# Shaping a Nanobody Interface with a CopG Family Protein

The starting design was a 120-residue nanobody whose three binding loops, CDR1, CDR2 and CDR3, sat against a mostly helical surface of its target, a CopG family ribbon-helix-helix protein from Flavobacterium.

Target sequence: MKTVILNVRVSEETRDALIEESSNKGISISENIRAILSNHIKEDIDEENTDFSAFANGFYNSNEFLYLITWIYDKKGQPQDNSEKHILIELKNILLRVIKDNALPKHLIEEFENVLVDLIRVINQYNPGNNQFKFCKLFENESFDYSGFSAHIASKGSITRIYI

Starting nanobody sequence: QVQLQESGGGLVQAGGSLRLSCAASGSTDDINRMGWYRQAPGKEREFVAGITVADRTDYADSVKGRFTISRDNDTVYLQMNSLKPEDTAVYYCAAADLAKGNGYSDMTYWGQGTQVTVSS

Folding the sequences together gives this model.
Amino acid sequence: MKTVILNVRVSEETRDALIEESSNKGISISENIRAILSNHIKEDIDEENTDFSAFANGFYNSNEFLYLITWIYDKKGQPQDNSEKHILIELKNILLRVIKDNALPKHLIEEFENVLVDLIRVINQYNPGNNQFKFCKLFENESFDYSGFSAHIASKGSITRIYI
Amino acid sequence: QVQLQESGGGLVQAGGSLRLSCAASGSTDDINRMGWYRQAPGKEREFVAGITVADRTDYADSVKGRFTISRDNDTVYLQMNSLKPEDTAVYYCAAADLAKGNGYSDMTYWGQGTQVTVSS
């Protein structure tokens, strides 16, 4: 099974609660986080109060947003893409919802619009084995502002790396 | 390079309507936003309306509610309703590519302009 690493910022309060809950359950924090994420996906979005729901309500914790962000970060410095065309179309549709949600600062929305331009180009010129993205090239003027996006997320609390 | 060709300008009575078109051609794959500007005689060029690749729109306060910008691929339209004599100007189409810029202040490509004249 192919696994990925998700890098997310959580508050110290959330991190400490996860550590305590995992200890009480007799499982690793990674096992507990995987179980929490799996259960959340199965239950649909529920606004009932837990420590995670206080910070997890809304689009930033949707499966779609996480899928898009994971893909954008996976592309960092890796312009070649072997995704099937329908996957790229799905990512484009998610990206349109991110932009229309308008929950992010305008300058980050503009960064996502540059990713959208690139996605549309690759989809229109789809050529498996030769798909190249521009938004993710390092040291280019059109590059996605990875540090700016990470700093925006970081403004919500302490940075904690979670291995899944 | 991108070339922009405006059309649809002309003479119209106050209260009337016009629809401007701007067709982009050339290396258009990297255009992330397009817009309309206008310049009346003796005045500075001003932003009128803009639209992004995601169909996100912005309007100058002076035209909001009267003008509508829309897009179909590489062609952008400006529907101008309830026209006033003060809307008389040369209207310019502009576009910008993936190069980063703030909104509509740093447009890269410009059309030749089309005259709109609103008679009282």

Every structure and binding outcome described here came from computation, not experiment. Residues are numbered sequentially along each chain, without an antibody numbering scheme.

In CDR1, Asp29, Asp30 and Asn32 made polar contacts with the target's Gln125, Lys134 and Asn114, respectively. In CDR2, Thr52 and Arg56 converged on target Glu113, while Val53 and Ala54 met hydrophobic side chains. CDR3 laid Leu98 against target Val117 and paired Lys100 with target Glu111. Each variant was made from the running best, initially this design.

## CDR2 and the neighbouring edge of CDR3

The first edit was valine 53 to threonine, where the valine rested against target Leu116 and Val117. Relative to the running best, the edit seemed in the model to strongly disfavor complex formation. No reliable pose emerged. Threonine has nearly the shape of valine, so the likely difficulty was placing a hydroxyl against a hydrophobic patch.

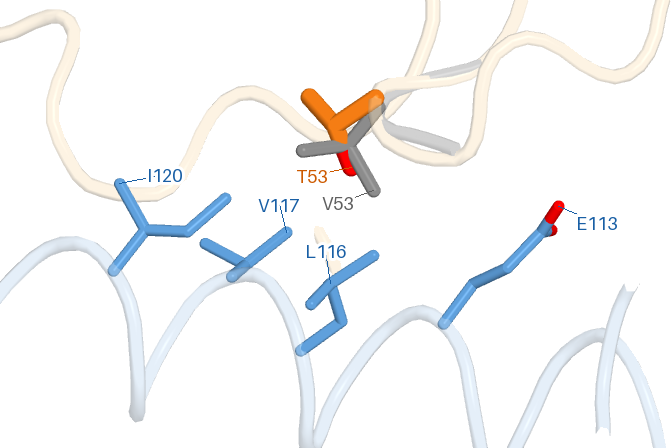
Valine 53 to threonine, overlaid on the earlier pose, with the old side chain gray, the new one orange, and target Glu113, Leu116, Val117 and Ile120 blue. These views use one predicted model apiece and draw its polar contacts as dashes; the text goes by what most predictions agree on, which may be fewer bonds.

Valine 53 to leucine offered the same target pair a larger hydrocarbon. For this variant, predicted binding deteriorated sharply. The nanobody could not be placed with confidence, suggesting that the site required valine's compact shape as well as its hydrophobicity.

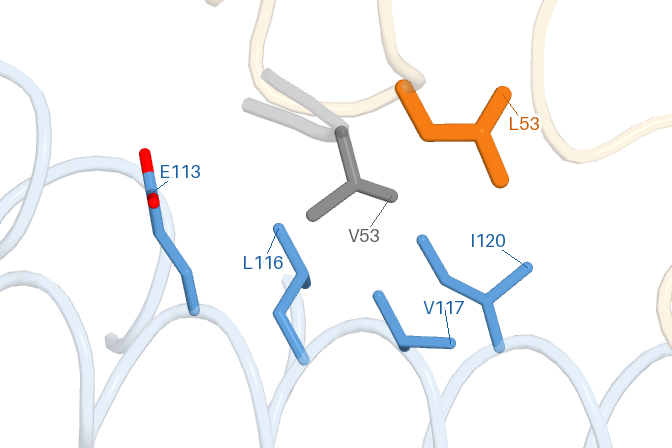
Valine 53 to leucine, beside target Glu113, Leu116, Val117 and Ile120.

In CDR3, asparagine 102 to tyrosine replaced a residue that only grazed target Glu110. In silico, affinity was essentially unaltered, and the edit was not kept. The tyrosine lay against Glu110, but that added contact apparently brought little net benefit.

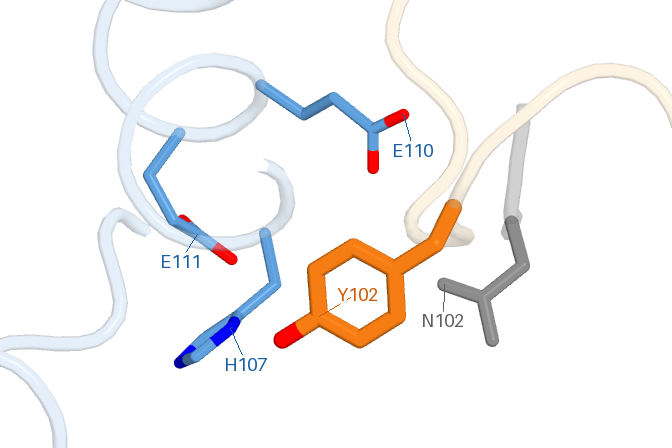
Asparagine 102 to tyrosine, near target His107, Glu110 and Glu111.

Threonine 52 to valine altered a CDR2 residue that both touched and hydrogen-bonded to target Glu113. The edit greatly weakened predicted binding. No dependable pose was found, plausibly because the methyl that replaced the hydroxyl could not donate a hydrogen bond to the carboxylate.

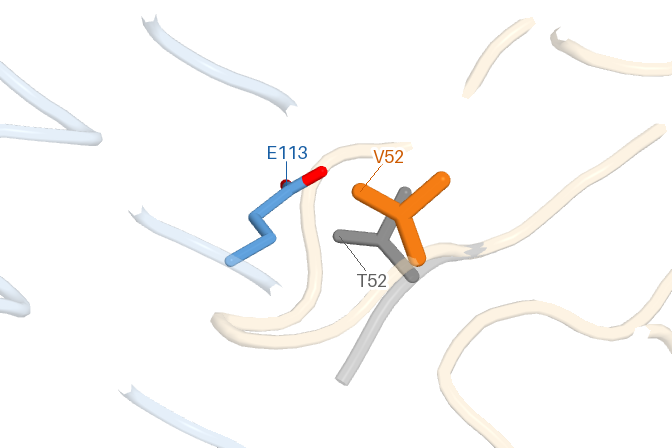
Threonine 52 to valine, overlaid on the earlier pose beside target Glu113.

Arginine 56 to tryptophan removed a side chain that formed a salt bridge with target Glu113, leaned on Ile109 and lay near the like-charged Lys106. This was predicted to be a major setback. The complex had no convincing arrangement. Losing the salt bridge and adding a rigid ring probably outweighed any relief from charge repulsion.

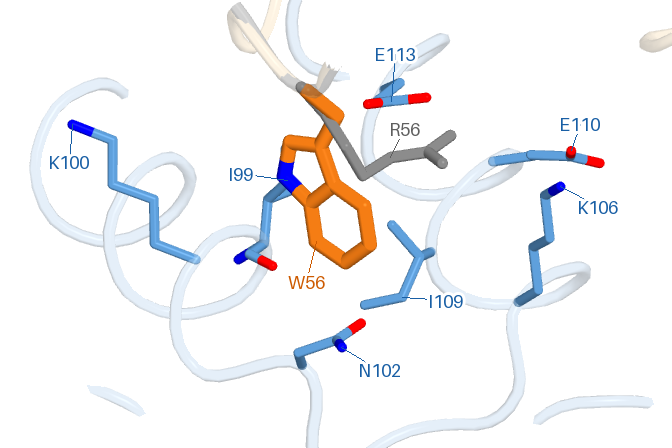
Arginine 56 to tryptophan, overlaid on the earlier pose near target Lys106, Ile109 and Glu113.

Alanine 54 to phenylalanine enlarged the residue that touched target Ile99. Compared with the running best, the modelled complex appeared far less favorable. The pose shifted, and the ring settled on target Glu113, Leu116 and Val117. Binder Leu98 gained contact with target Asp118, but binder Thr52 lost its hold on Glu113 and Val53 left Leu116. The ring seemed too large to fit without displacing its neighbours.

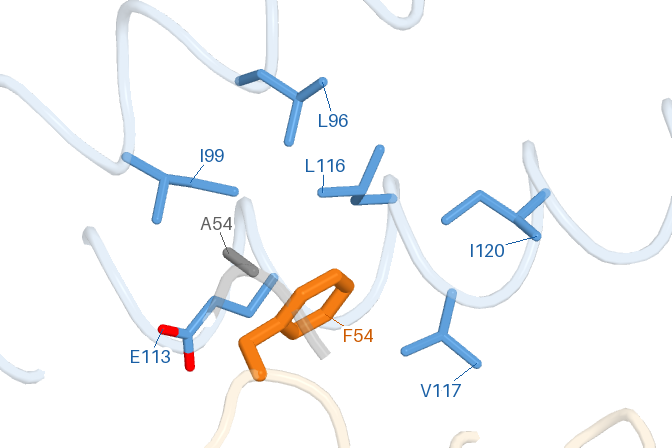
Alanine 54 to phenylalanine, among target Ile99, Glu113, Leu116 and Val117.

## The CDR1 rim and CDR3 near target Asn114

Aspartate 29 to asparagine neutralized a residue that lay against target Arg121 and hydrogen-bonded to Gln125. Predicted binding persisted about unchanged, and the starting design remained the running best. The asparagine kept the Arg121 contact without the hydrogen bond, while binder Ala54 gained contact with target Glu113. Neither the charge nor that bond appeared essential.

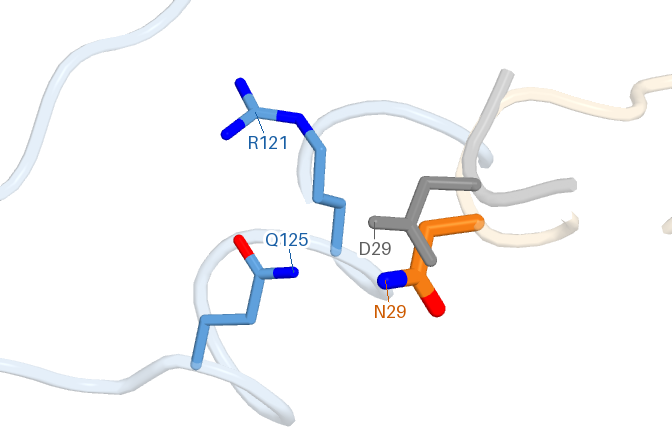
Aspartate 29 to asparagine, beside target Arg121 and Gln125.

Alanine 99 to proline changed a CDR3 residue that scarcely reached target Asn141. By calculation, the edit lowered affinity. Proline met target Asn114 and Glu142, but binder Leu98 lost its own contact with Glu142. The constrained proline backbone may have held the loop in a less suitable shape.

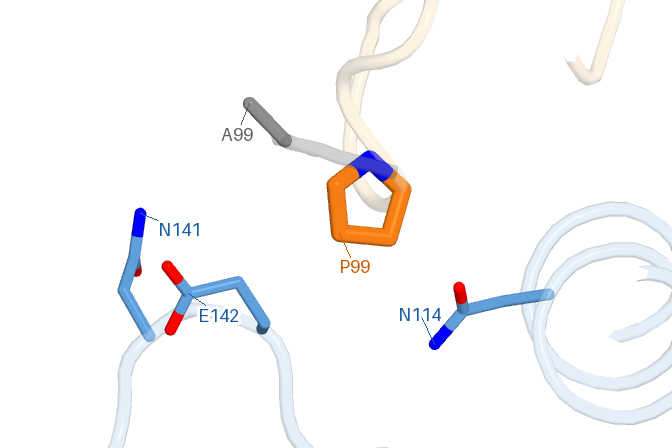
Alanine 99 to proline, near target Asn114, Asn141 and Glu142.

Leucine 98 to asparagine put a polar amide where leucine had spanned target Asn114, Val117 and Glu142. The edit weakened modelled binding. The new residue merely brushed Asn114, although binder Asn32 now touched Val117 and binder Ala99 touched Asn114. These contacts apparently could not replace leucine's nonpolar surface.

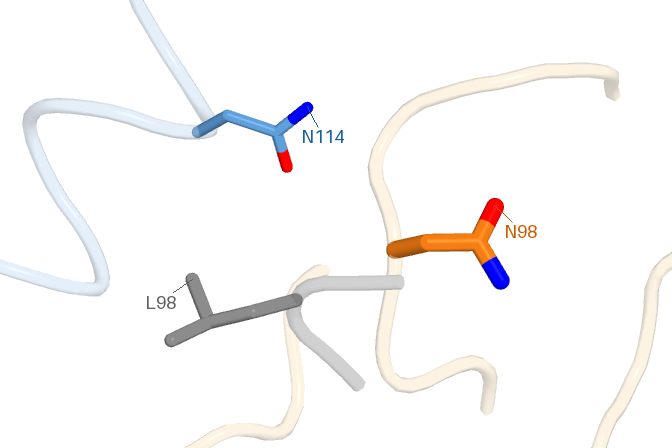
Leucine 98 to asparagine, beside target Asn114, with the old binder overlaid on the new pose.

Leucine 98 to methionine presented those same target residues with a longer, unbranched side chain. It was a predicted improvement and became the running best. Methionine retained all of leucine's partners, while binder Lys100 lost its salt bridge to target Glu111 and its hydrogen bond to the backbone of target Ser143. A flexible nonpolar chain may have fitted more comfortably, though the contacts alone did not explain the gain.

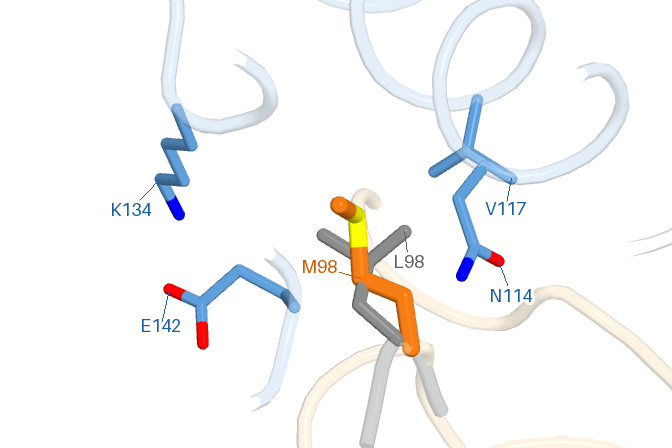
Leucine 98 to methionine, among target Asn114, Val117, Lys134 and Glu142.

## The polar contacts of CDR1 and CDR2

With Met98 carried forward, asparagine 32 to tyrosine replaced the binder amide that hydrogen-bonded to target Asn114. Relative to the running best, the edit was computed to strongly disfavor complex formation. No trustworthy pose resulted. The large ring probably could not reproduce the short amide's hydrogen bond in the available space.

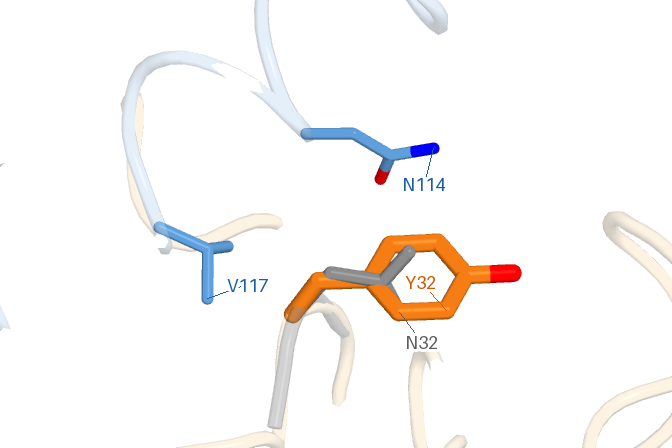
Asparagine 32 to tyrosine, overlaid on the earlier pose near target Asn114 and Val117.

Arginine 56 to lysine kept the positive charge of a residue that, in the running best, bridged to both Glu110 and Glu113 of the target. For this variant, expected binding deteriorated severely. Its placement was uncertain. Charge alone seemed insufficient, perhaps because lysine lacks the reach and the flat hydrogen-bonding group of arginine.

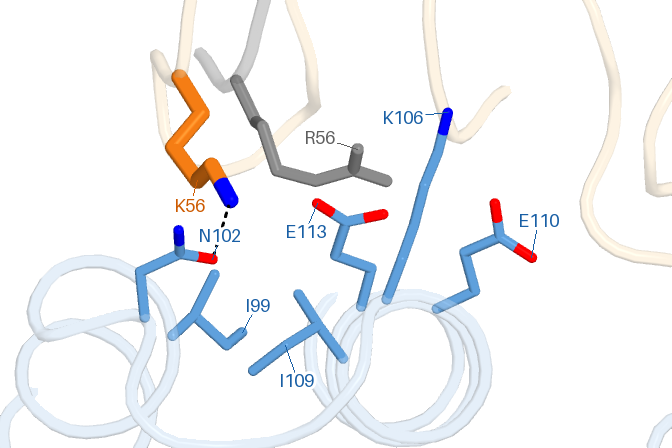
Arginine 56 to lysine, near target Lys106, Ile109, Glu110 and Glu113.

Aspartate 30 to asparagine removed the binder's charge from the salt bridge with target Lys134. In silico, affinity hardly moved, and the edit was not retained. Asparagine hydrogen-bonded to the same lysine, so a neutral polar partner appeared adequate.

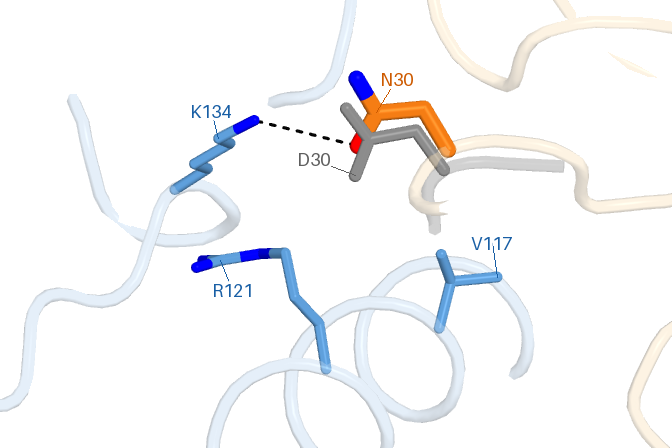
Aspartate 30 to asparagine, near target Val117, Arg121 and Lys134.

Arginine 56 to threonine shortened and neutralized the side chain that reached target Ile109, Glu110 and Glu113. The edit drastically weakened predicted binding. No credible pose was obtained, presumably because threonine could replace neither the salt bridges nor the packing of the long arginine chain.

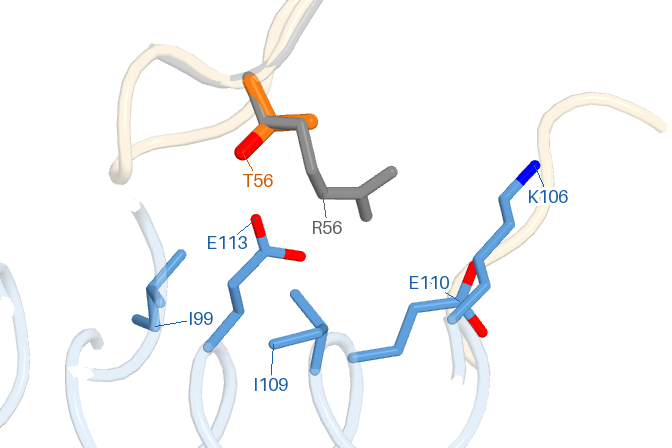
Arginine 56 to threonine, overlaid on the earlier pose near target Ile109, Glu110 and Glu113.

## The base of CDR3 and the surface around target Glu113

Alanine 96 to glycine removed a methyl from a CDR3 residue with no consistent target contact. The calculations marked it as a likely improvement, and it joined Met98 in the running best. Glycine made no lasting contact either, and binder Arg56 lost its salt bridge to target Glu110 while keeping the one to Glu113. The contacts did not account for the gain; greater backbone freedom was one possibility.

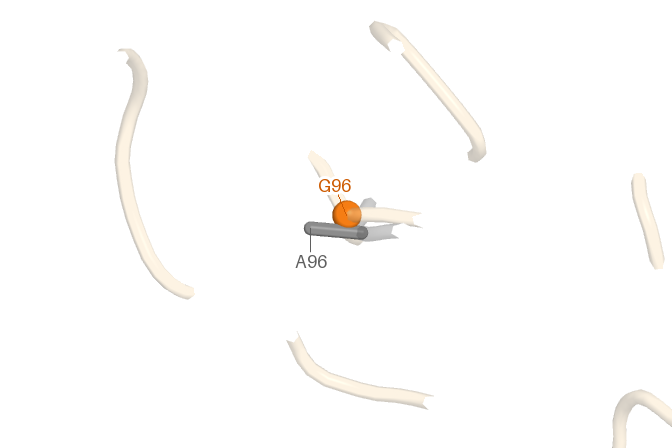
Alanine 96 to glycine, with no target residue near enough to be drawn.

Asparagine 32 to histidine exchanged the amide bonded to target Asn114 for a polar ring. Against the running best, the edit seemed to disfavor the modelled complex heavily. Histidine rested on target Val117 and made no hydrogen bond to Asn114, while binder Met98 lost contact with both. Salt bridges from binder Arg33 to target Glu113 and from binder Lys100 to target Glu111 did not compensate. As with tyrosine, a ring probably crowded this site.

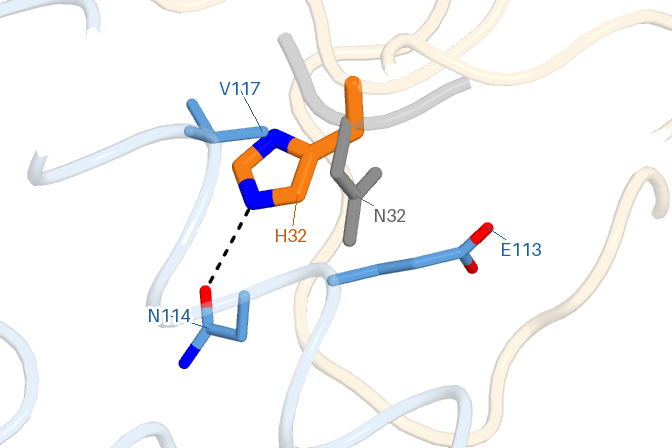
Asparagine 32 to histidine, beside target Glu113, Asn114 and Val117.

Arginine 56 to histidine placed a shorter, largely neutral residue where arginine met target Ile109 and Glu113. Predicted binding deteriorated steeply. Histidine touched target Ile99 and hydrogen-bonded to Glu113, but the salt bridge and the Ile109 contact were gone. Together, the replacements at this position suggested a need for arginine's combination of length, charge and geometry.

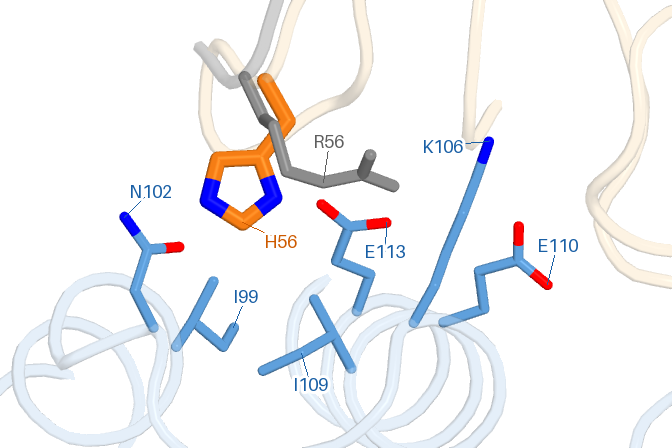
Arginine 56 to histidine, near target Ile99, Ile109 and Glu113.

Glycine 101 to tyrosine added a large side chain at a CDR3 position that had no regular contact with the target. In silico, the edit raised affinity, and it was carried forward. Tyrosine lay against target Glu110 and hydrogen-bonded to Glu113. The backbones of binder Met98 and Gly103 gained hydrogen bonds to target Asn114 and Glu110, respectively. Binder Asn102 gave up its contacts with those two residues, and binder Arg56 no longer sat close to target Lys106. The tyrosine probably helped both directly and by reseating the loop.

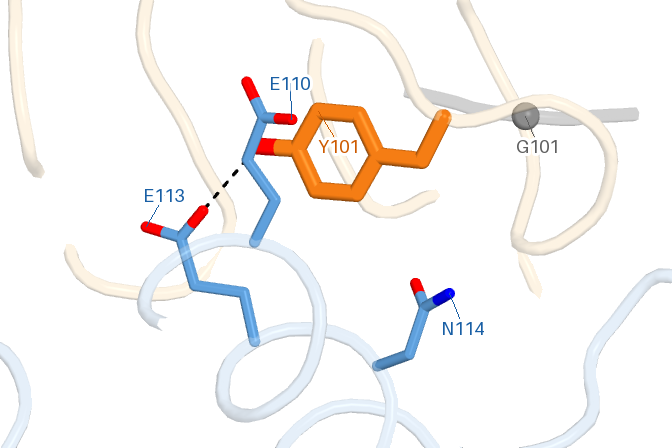
Glycine 101 to tyrosine, beside target Glu110, Glu113 and Asn114.

## The whole interface

The best design combined leucine 98 to methionine, alanine 96 to glycine and glycine 101 to tyrosine, all in CDR3. Its predicted binding was far better than that of the starting design, and its interface was modelled with confidence.

Final nanobody sequence: QVQLQESGGGLVQAGGSLRLSCAASGSTDDINRMGWYRQAPGKEREFVAGITVADRTDYADSVKGRFTISRDNDTVYLQMNSLKPEDTAVYYCAAGDMAKYNGYSDMTYWGQGTQVTVSS

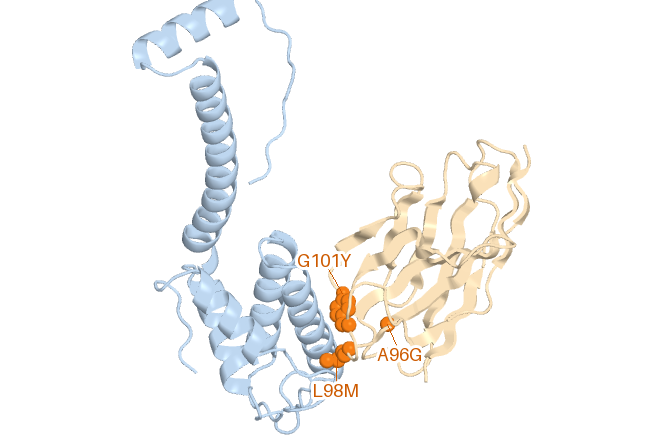
The final complex, with the target pale blue, the binder pale orange, and side chains that differ from the start as orange spheres.

The predictions favored a binder organized around target Glu113, supplying it with a hydroxyl from Thr52, a guanidinium group from Arg56 and a phenolic hydroxyl from Tyr101. Beside this polar centre, they favored compact nonpolar residues, Val53 and Ala54, against the target's Leu116, Val117 and Ile99. Target Asn114 was best served by the small amide of binder Asn32 and by the flexible, nonpolar Met98, which also covered Val117. Glycine was preferred to alanine at binder position 96, for reasons the contacts left open.

Binder positions 29, 30 and 102 each tolerated the one edit tried, without predicted benefit. The changes to avoid were removing the hydroxyl at 52, adding polarity or bulk at 53, replacing the arginine at 56 even with lysine, and introducing a ring at 32 or 54, a short polar side chain at 98 or proline at 99.